# Designing a minibinder against endoribonuclease YbeY

Target sequence: MIITRKIRMVMIQGALRQMLCNKIMSITFINQVSGTARIPKAVLLDLFKRTEKLYKKKIREKSISVIFVSENESKKLNSKYRNKAYATNVLSFESFSNDELGDIIICPAVARKQAKDMDVGFVWWLSFLFTHGLLHLIGFDHKTKKQEIKMDDLTKKIICE

Starting binder sequence: SDDLSEEQLEALEEILLRMIAIIEEEVANGNVENIEAIARLYRYLRAQLRIVRIHRGRAVMKQ

In silico complex, binder last:
């Protein structure tokens, strides 16, 4: 009786861990921007799946969140972490848990302004920011100009696939 | 507004930690009728906890 209950509990705990690791999409979208901004989550999910296929060992069984924030909120975070008094397009945050990659924080308002200024589509630019942030979280470095160019080229390749 | 005070963020972190602990206890006790829904909620709450910690200045930014 006591042994049977313990075995049942161990099996249920194992099932939860397996579900958290394998069965549920490992990307979570959190929209903290009220109003009419439309976020193409399906596009970002597809880019996540493409990147996961290319870097399975780095992403497998790990979760990530993507948070959309206001300009005011982006400015506050950029001030707190980078000592910059302006809103930025994307910030990435590490996790030290074995089952979490980390978090990507995107300001869609800044991204829209940048896309307009560069004469590119908003969805394309958002895709670039997300994919670049994801590659950064899985360990791609861009400390040098050469590394930055390589990372940008890889980002564009994943988007265009 | 969408700005939370430090006191509000601290309280929210405490609530999130308690909710996560409840889910872990319920799973440990075998009280799970829909494991897929519980796993989804668990992941969401953990993401929310990280976000609160980010806003509190308690996270590590990836350079």
């Amino acid at each position: 009786m006591i042994i049977t209950r313990k075995i049942r509990m161990v099996m249920i705990q194992g099932a939860l861990r397996q579900m958290l690791c394998n069965k549920i999409m490992s990307i979570t979208f959190i929209n903290q921007v009220s109003g009419t901004a439309r976020i193409p989550k399906a596009v970002l999910l597809d880019l996540f799946k493409r990147t996961e296929k290319l870097y399975k060992k780095k992403i497998r069984e790990k979760s990530i969140s993507v948070i959309f924030v206001s300009e005011n909120e982006s400015k506050k975070l950029n001030s707190k972490y980078r000592n910059k008094a302006y809103a930025t397009n994307v910030l990435s945050f590490e996790s030290f848990s074995n089952d979490e990659l980390g978090d990507i924080i995107i300001c869609p308002a800044v991204a829209r302004k940048q896309a307009k200024d560069m004469d590119v589509g908003f969805v394309w630019w958002l895709s670039f920011l997300f994919t670049h942030g994801l590659l950064h979280l899985i360990g791609f470095d861009h400390k040098t100009k050469k590394q930055e160019i390589k990372m940008d080229d890889l980002t564009k390749k994943i988007i265009c696939e | 507004s969408d700005d939370l005070s430090e006191e509000q963020l601290e309280a929210l972190e405490e609530i999130l930690l308690r909710m996560i602990a409840i889910i872990e206890e319920e799973v440990a006790n075998g009280n799970v009728e829909n494991i897929e829904a519980i796993a989804r909620l668990y992941r969401y709450l953990r993401a929310q906890l990280r976000i609160v910690r980010i806003h509190r200045g308690r996270a590590v930014m990836k350079q």

All target–binder structures here are computed models, and the binding outcomes drawn from them are predictions, not measurements.

## Trial 1

Problem: Do p.Tyr42Gln and p.Val60Leu together reduce the binder's predicted affinity?

Solution: Yes, they reduce it, so the starting design remains the baseline. In the binder's second helix, Gln42 loses tyrosine's packing against target Leu20. In its tail, Leu60 keeps valine's contacts and adds packing against target Glu94. The pose also shifts. Lost hydrophobic contact is a plausible cause, though neither substitution is tested alone.

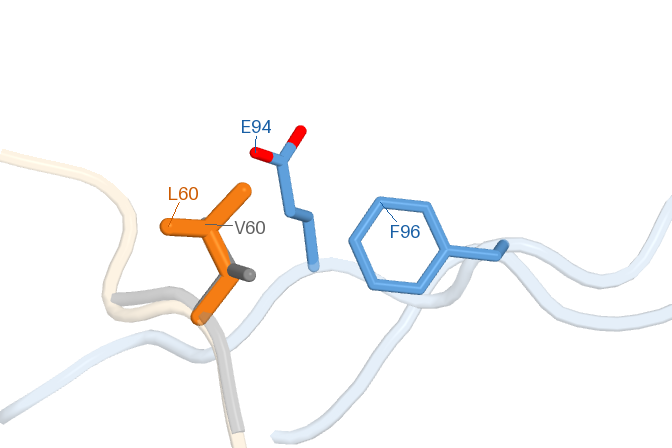
Substitution p.Val60Leu near target Glu94 and Phe96, with the old side chain gray, the new one orange and target residues blue. Only one of the repeated predictions is pictured each time, with dashes for its possible hydrogen bonds; the text follows the consensus of the predictions, so the two can differ.

## Trial 2

Problem: In brief, what is the expected effect of p.Glu36Ser on binding?

Solution: Essentially none, and the baseline stays. Glu36, in the binder's second helix, only grazes target Ile24, and serine makes no lasting contact, suggesting there is little to lose here.

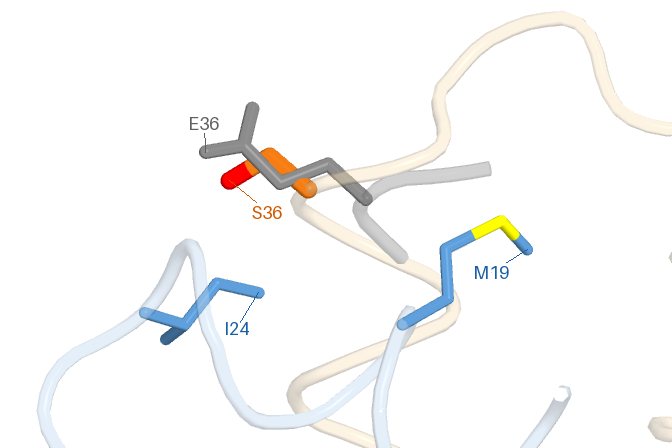
Substitution p.Glu36Ser with target Met19 and Ile24.

## Trial 3

Problem: What happens to predicted affinity when p.Tyr44Phe is introduced?

Solution: It holds about steady, and the substitution is not kept. This second-helix tyrosine brushes target Thr28 and Ile30, while phenylalanine finds no stable partner. The hydroxyl appears dispensable.

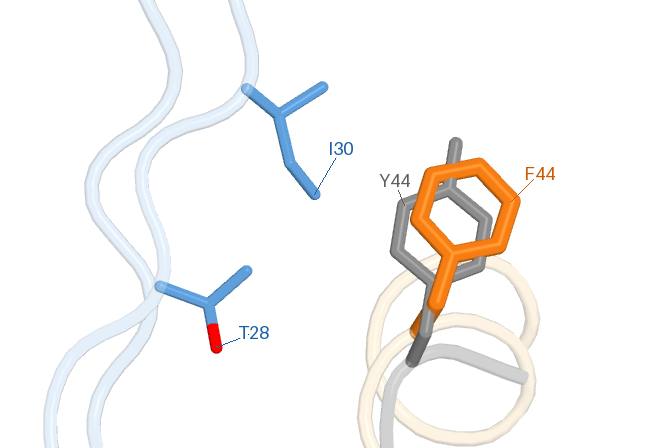
Substitution p.Tyr44Phe with target Thr28 and Ile30.

## Trial 4

Problem: How should the variant with p.Ala28Gly and p.Gln48Glu rank against the baseline?

Solution: Roughly level in predicted binding, and neither is kept. In the binder's first helix, Gly28 just reaches target Ile12 and Gln13, where alanine has no lasting contact. In the second, Glu48 rests against target Ile30 as glutamine does, probably because their shapes are similar.

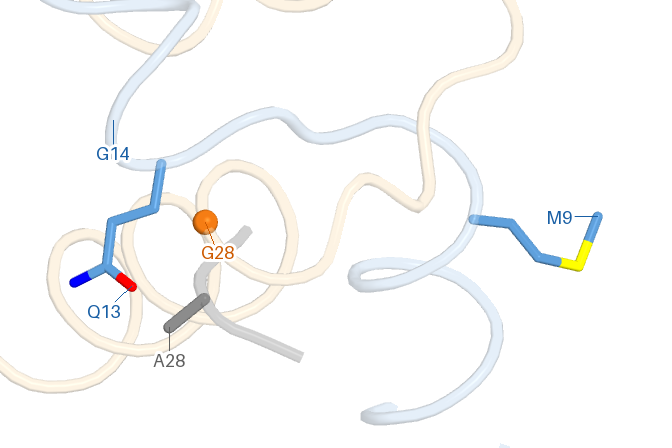
Substitution p.Ala28Gly with target Met9, Gln13 and Gly14.

## Trial 5

Problem: Where does p.Ala59Tyr land relative to the baseline?

Solution: Below it in predicted binding, so it is dropped. Tyrosine adds packing against target Tyr81 and Glu94 and a hydrogen bond to the latter's backbone, but loses alanine's backbone bond to Tyr81. Binder Val60 and Gln63 also lose their backbone bonds to target Glu94 and His136. The bulky ring seems to dislodge the tail.

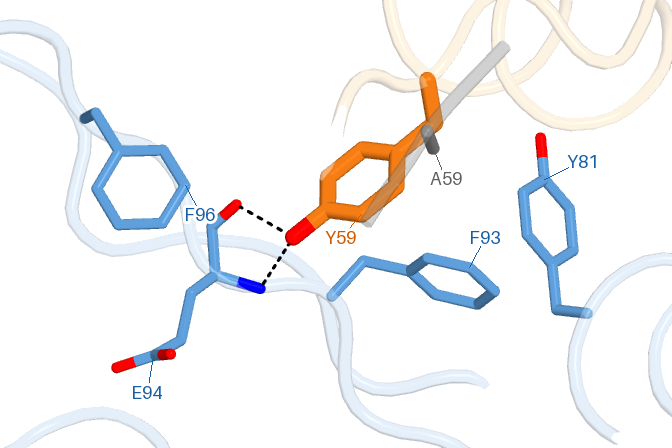
Substitution p.Ala59Tyr with target Tyr81, Phe93, Glu94 and Phe96.

## Trial 6

Problem: Do p.Arg46Tyr and p.Gly57Asp reduce predicted affinity?

Solution: Yes, sharply, and both are discarded. In the baseline, second-helix Arg46 forms salt bridges with target Asp99 and Glu100, and loop residue Gly57 skims target Lys80 and Tyr81. The variant cannot be placed reliably, so its contacts are unknown. Losing either the positive charge or glycine's backbone freedom could be responsible.

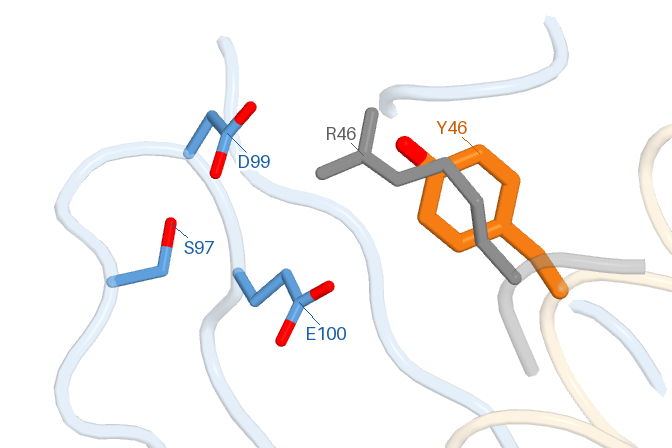
Substitution p.Arg46Tyr with target Ser97, Asp99 and Glu100.

## Trial 7

Problem: What effect is p.Arg46Lys expected to have on binding?

Solution: Little or none, so the baseline keeps arginine. Lysine preserves both salt bridges to target Asp99 and Glu100, suggesting that this acidic loop accepts either long, positive side chain.

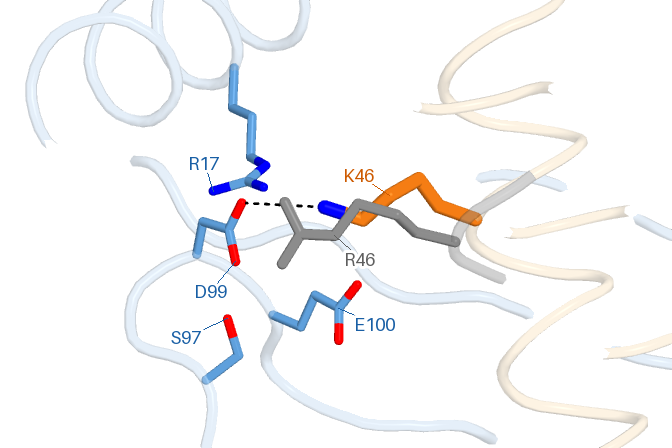
Substitution p.Arg46Lys with target Arg17, Ser97, Asp99 and Glu100.

## Trial 8

Problem: What happens to modeled affinity with p.Ala28Asn and p.Ile54Tyr?

Solution: It falls, and the baseline stands. Binder position 28 has no lasting contact before or after. Late in the second helix, Tyr54 trades packing against target Leu77 for Ile105 and hydrogen-bonds to target Asp103, while binder Ile51 loses target Ile30. The larger ring may unsettle the helix's fit despite the added bond.

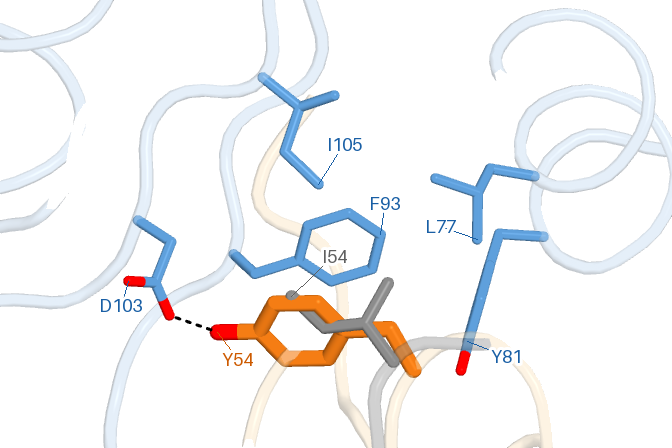
Substitution p.Ile54Tyr with target Leu77, Tyr81, Phe93, Asp103 and Ile105.

## Trial 9

Problem: How should p.Ile54Tyr with p.His55Ile rank against the baseline?

Solution: Below it in predicted binding, and neither is kept. Binder Tyr54 behaves as before, while Ile55 loses histidine's hydrogen bond to target Glu73 and packing against Leu77. The tail also loses backbone bonds to target Ser92 and Glu94. Two setbacks sharing Tyr54 cast suspicion on it without isolating it.

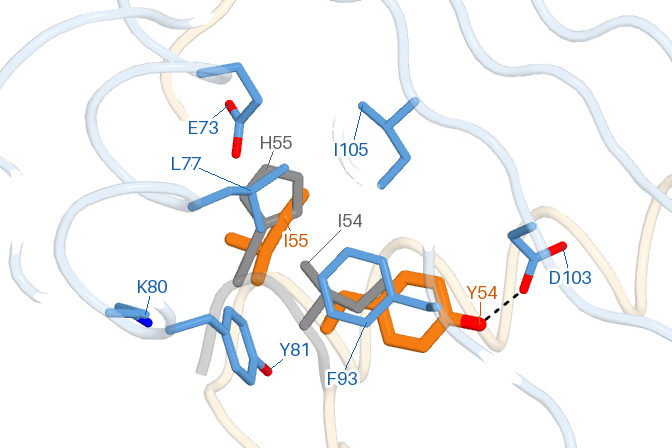
Substitutions p.Ile54Tyr and p.His55Ile with target Glu73, Leu77, Phe93 and Asp103.

## Trial 10

Problem: Where does p.Ala59Gly land relative to the baseline?

Solution: Above it in predicted binding, and it becomes the new baseline. Glycine gives up alanine's packing against target Phe93 but keeps the backbone hydrogen bond to Tyr81. Elsewhere, binder Arg43 exchanges several contacts for a bond to target Ser26. The contacts do not clearly explain the gain. Given tyrosine's result here, a small, flexible residue may let the tail settle with less strain.

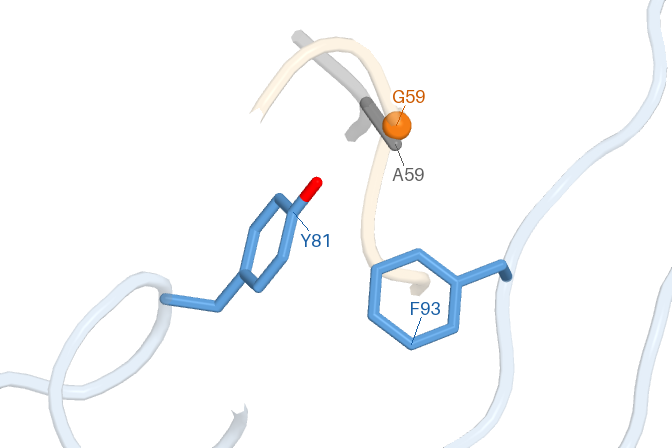
Substitution p.Ala59Gly with target Tyr81 and Phe93.

## Trial 11

Problem: Do p.Ser1Tyr and p.Gly57Phe reduce computed affinity?

Solution: Yes, greatly, and both are dropped. In the baseline, the binder's terminal Ser1 lightly touches target Gln32 and Glu73, and its Gly57 grazes target Lys80 and Tyr81. No dependable pose emerges for the variant. This has now happened with both replacements of Gly57, suggesting that the loop after the second helix needs glycine.

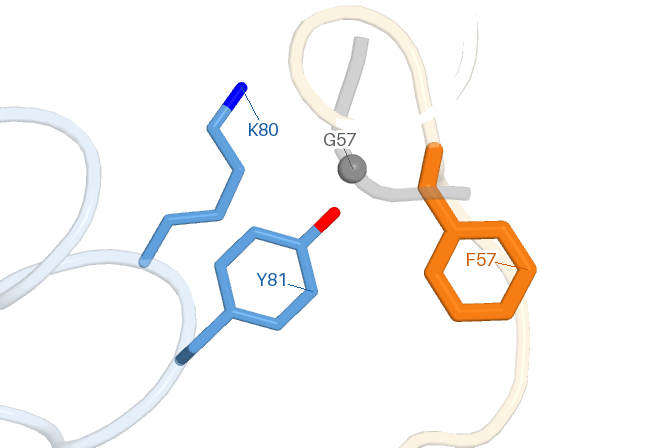
Substitution p.Gly57Phe, overlaid on the earlier design's pose, with target Lys80 and Tyr81.

## Trial 12

Problem: What is the expected effect of p.Asp2Asn on binding?

Solution: No appreciable change, and the baseline stays. In the binder's opening loop, Asp2 hydrogen-bonds to target Ser70 and Lys76 but lies near the similarly charged Glu73. Asparagine removes that repulsion and bonds to the backbone of target Gln32 instead, perhaps an even trade.

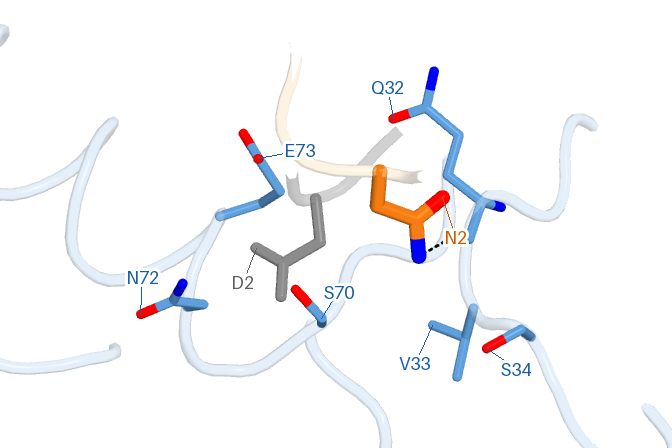
Substitution p.Asp2Asn with target Gln32, Ser70 and Glu73.

## Trial 13

Problem: What happens to predicted affinity when p.Glu24Asp and p.Arg46Leu are introduced?

Solution: It falls, so neither is kept. In the binder's first helix, Glu24 lies against target Leu16, which the shorter aspartate scarcely reaches. Binder Leu46, being uncharged, forfeits the salt bridge to target Asp99. Either loss could matter.

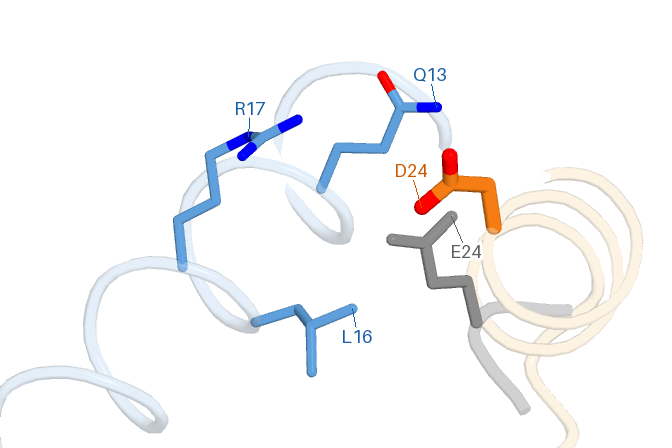
Substitution p.Glu24Asp with target Gln13, Leu16 and Arg17.

## Trial 14

Problem: How should p.Val60Asp with p.Lys62Asn rank against the baseline?

Solution: Far below it in predicted binding, and both are discarded. These tail positions keep their packing and their backbone bonds to target Glu94 and Ser92, and binder Asn62 even adds a hydrogen bond to Glu94. The contacts leave the drop unexplained. Electrostatics may contribute, since the pair adds a negative charge and removes a positive one beside that glutamate.

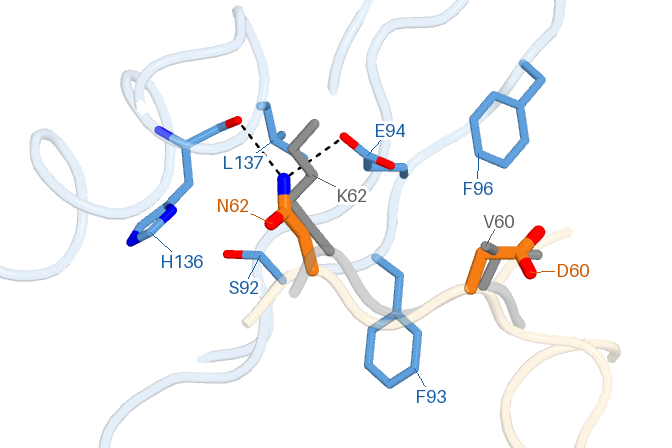
Substitutions p.Val60Asp and p.Lys62Asn with target Ser92, Glu94, Phe96 and His136.

## Trial 15

Problem: Where does the variant with p.Arg46Leu and p.Ile54Leu land?

Solution: Below the baseline in predicted binding, so it is set aside. Binder Leu46 again loses the salt bridge to target Asp99. Binder Leu54 retains isoleucine's packing against target Phe93 and Ile105, but not Tyr81 or Asp103. Lost charge and altered branching may both contribute.

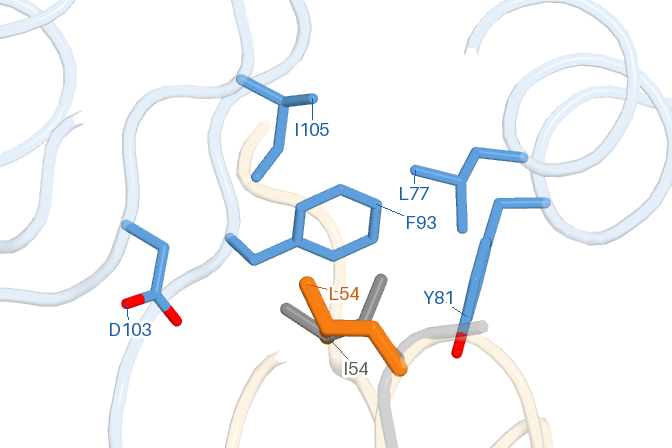
Substitution p.Ile54Leu with target Leu77, Tyr81, Phe93, Asp103 and Ile105.

## Trial 16

Problem: Does p.Asp2Pro reduce predicted affinity?

Solution: No, it leaves it about the same, and the baseline stays. Proline loses aspartate's hydrogen bonds to target Ser70 and Lys76, along with its repulsion from Glu73. As with asparagine, the position appears tolerant.

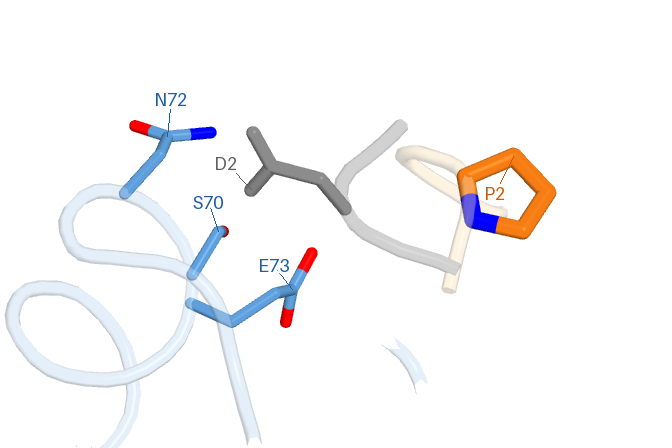
Substitution p.Asp2Pro with target Ser70, Asn72 and Glu73.

## Trial 17

Problem: What effect are p.Ile51Tyr and p.His55Gln expected to have on binding?

Solution: They are expected to enhance it, and both join the baseline. In the binder's second helix, Ile51 contacts target Ile67 and Asp103, whereas Tyr51 spreads across target Gln32, Ile67, Val69 and Ile105. Binder Gln55 keeps the hydrogen bond to target Glu73 but sheds histidine's other contacts. Broader coverage of this largely hydrophobic sheet surface plausibly helps, although neither substitution can be credited alone.

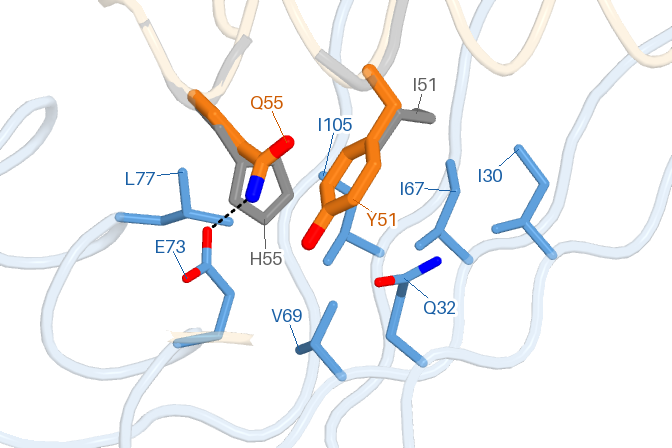
Substitutions p.Ile51Tyr and p.His55Gln with target Gln32, Ile67, Val69, Glu73 and Ile105.

## What the predictions favor

The best design carries p.Ile51Tyr, p.His55Gln and p.Ala59Gly, and is predicted to bind far better than the starting design.

Final binder sequence: SDDLSEEQLEALEEILLRMIAIIEEEVANGNVENIEAIARLYRYLRAQLRYVRIQRGRGVMKQ

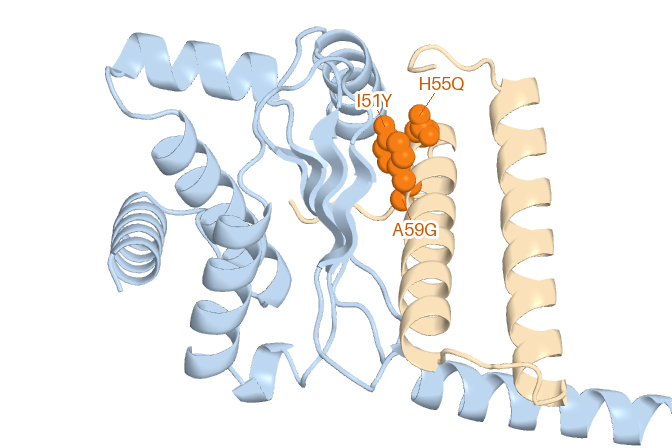
The final complex, with the target pale blue, the binder pale orange and side chains that differ from the start as orange spheres.

The modeled interface rests mainly on the binder's second helix and tail. Along the helix, the predictions favor hydrophobic coverage: Tyr42 on target Leu20, Tyr51 on target Ile67, Val69 and Ile105, and Ile54 against target Tyr81 and Phe93. Polar partners accompany it: arginine or lysine at position 46 for target Asp99, the untested Arg50 for target Glu100 and Asp103, and a hydrogen-bonding side chain at 55 for target Glu73.

In the tail, they favor glycine at 57 and 59, with Val60 and Lys62 pairing backbone to backbone with target Glu94 and Ser92. Binder positions 2, 36, 44 and 48 tolerate the substitutions tried.

The predictions argue against bulk at binder position 59. Less firmly, because the evidence comes from paired substitutions, they also argue against replacing Tyr42, Ile54 or Gly57, removing the charge at 46, or making the tail more negative beside target Glu94.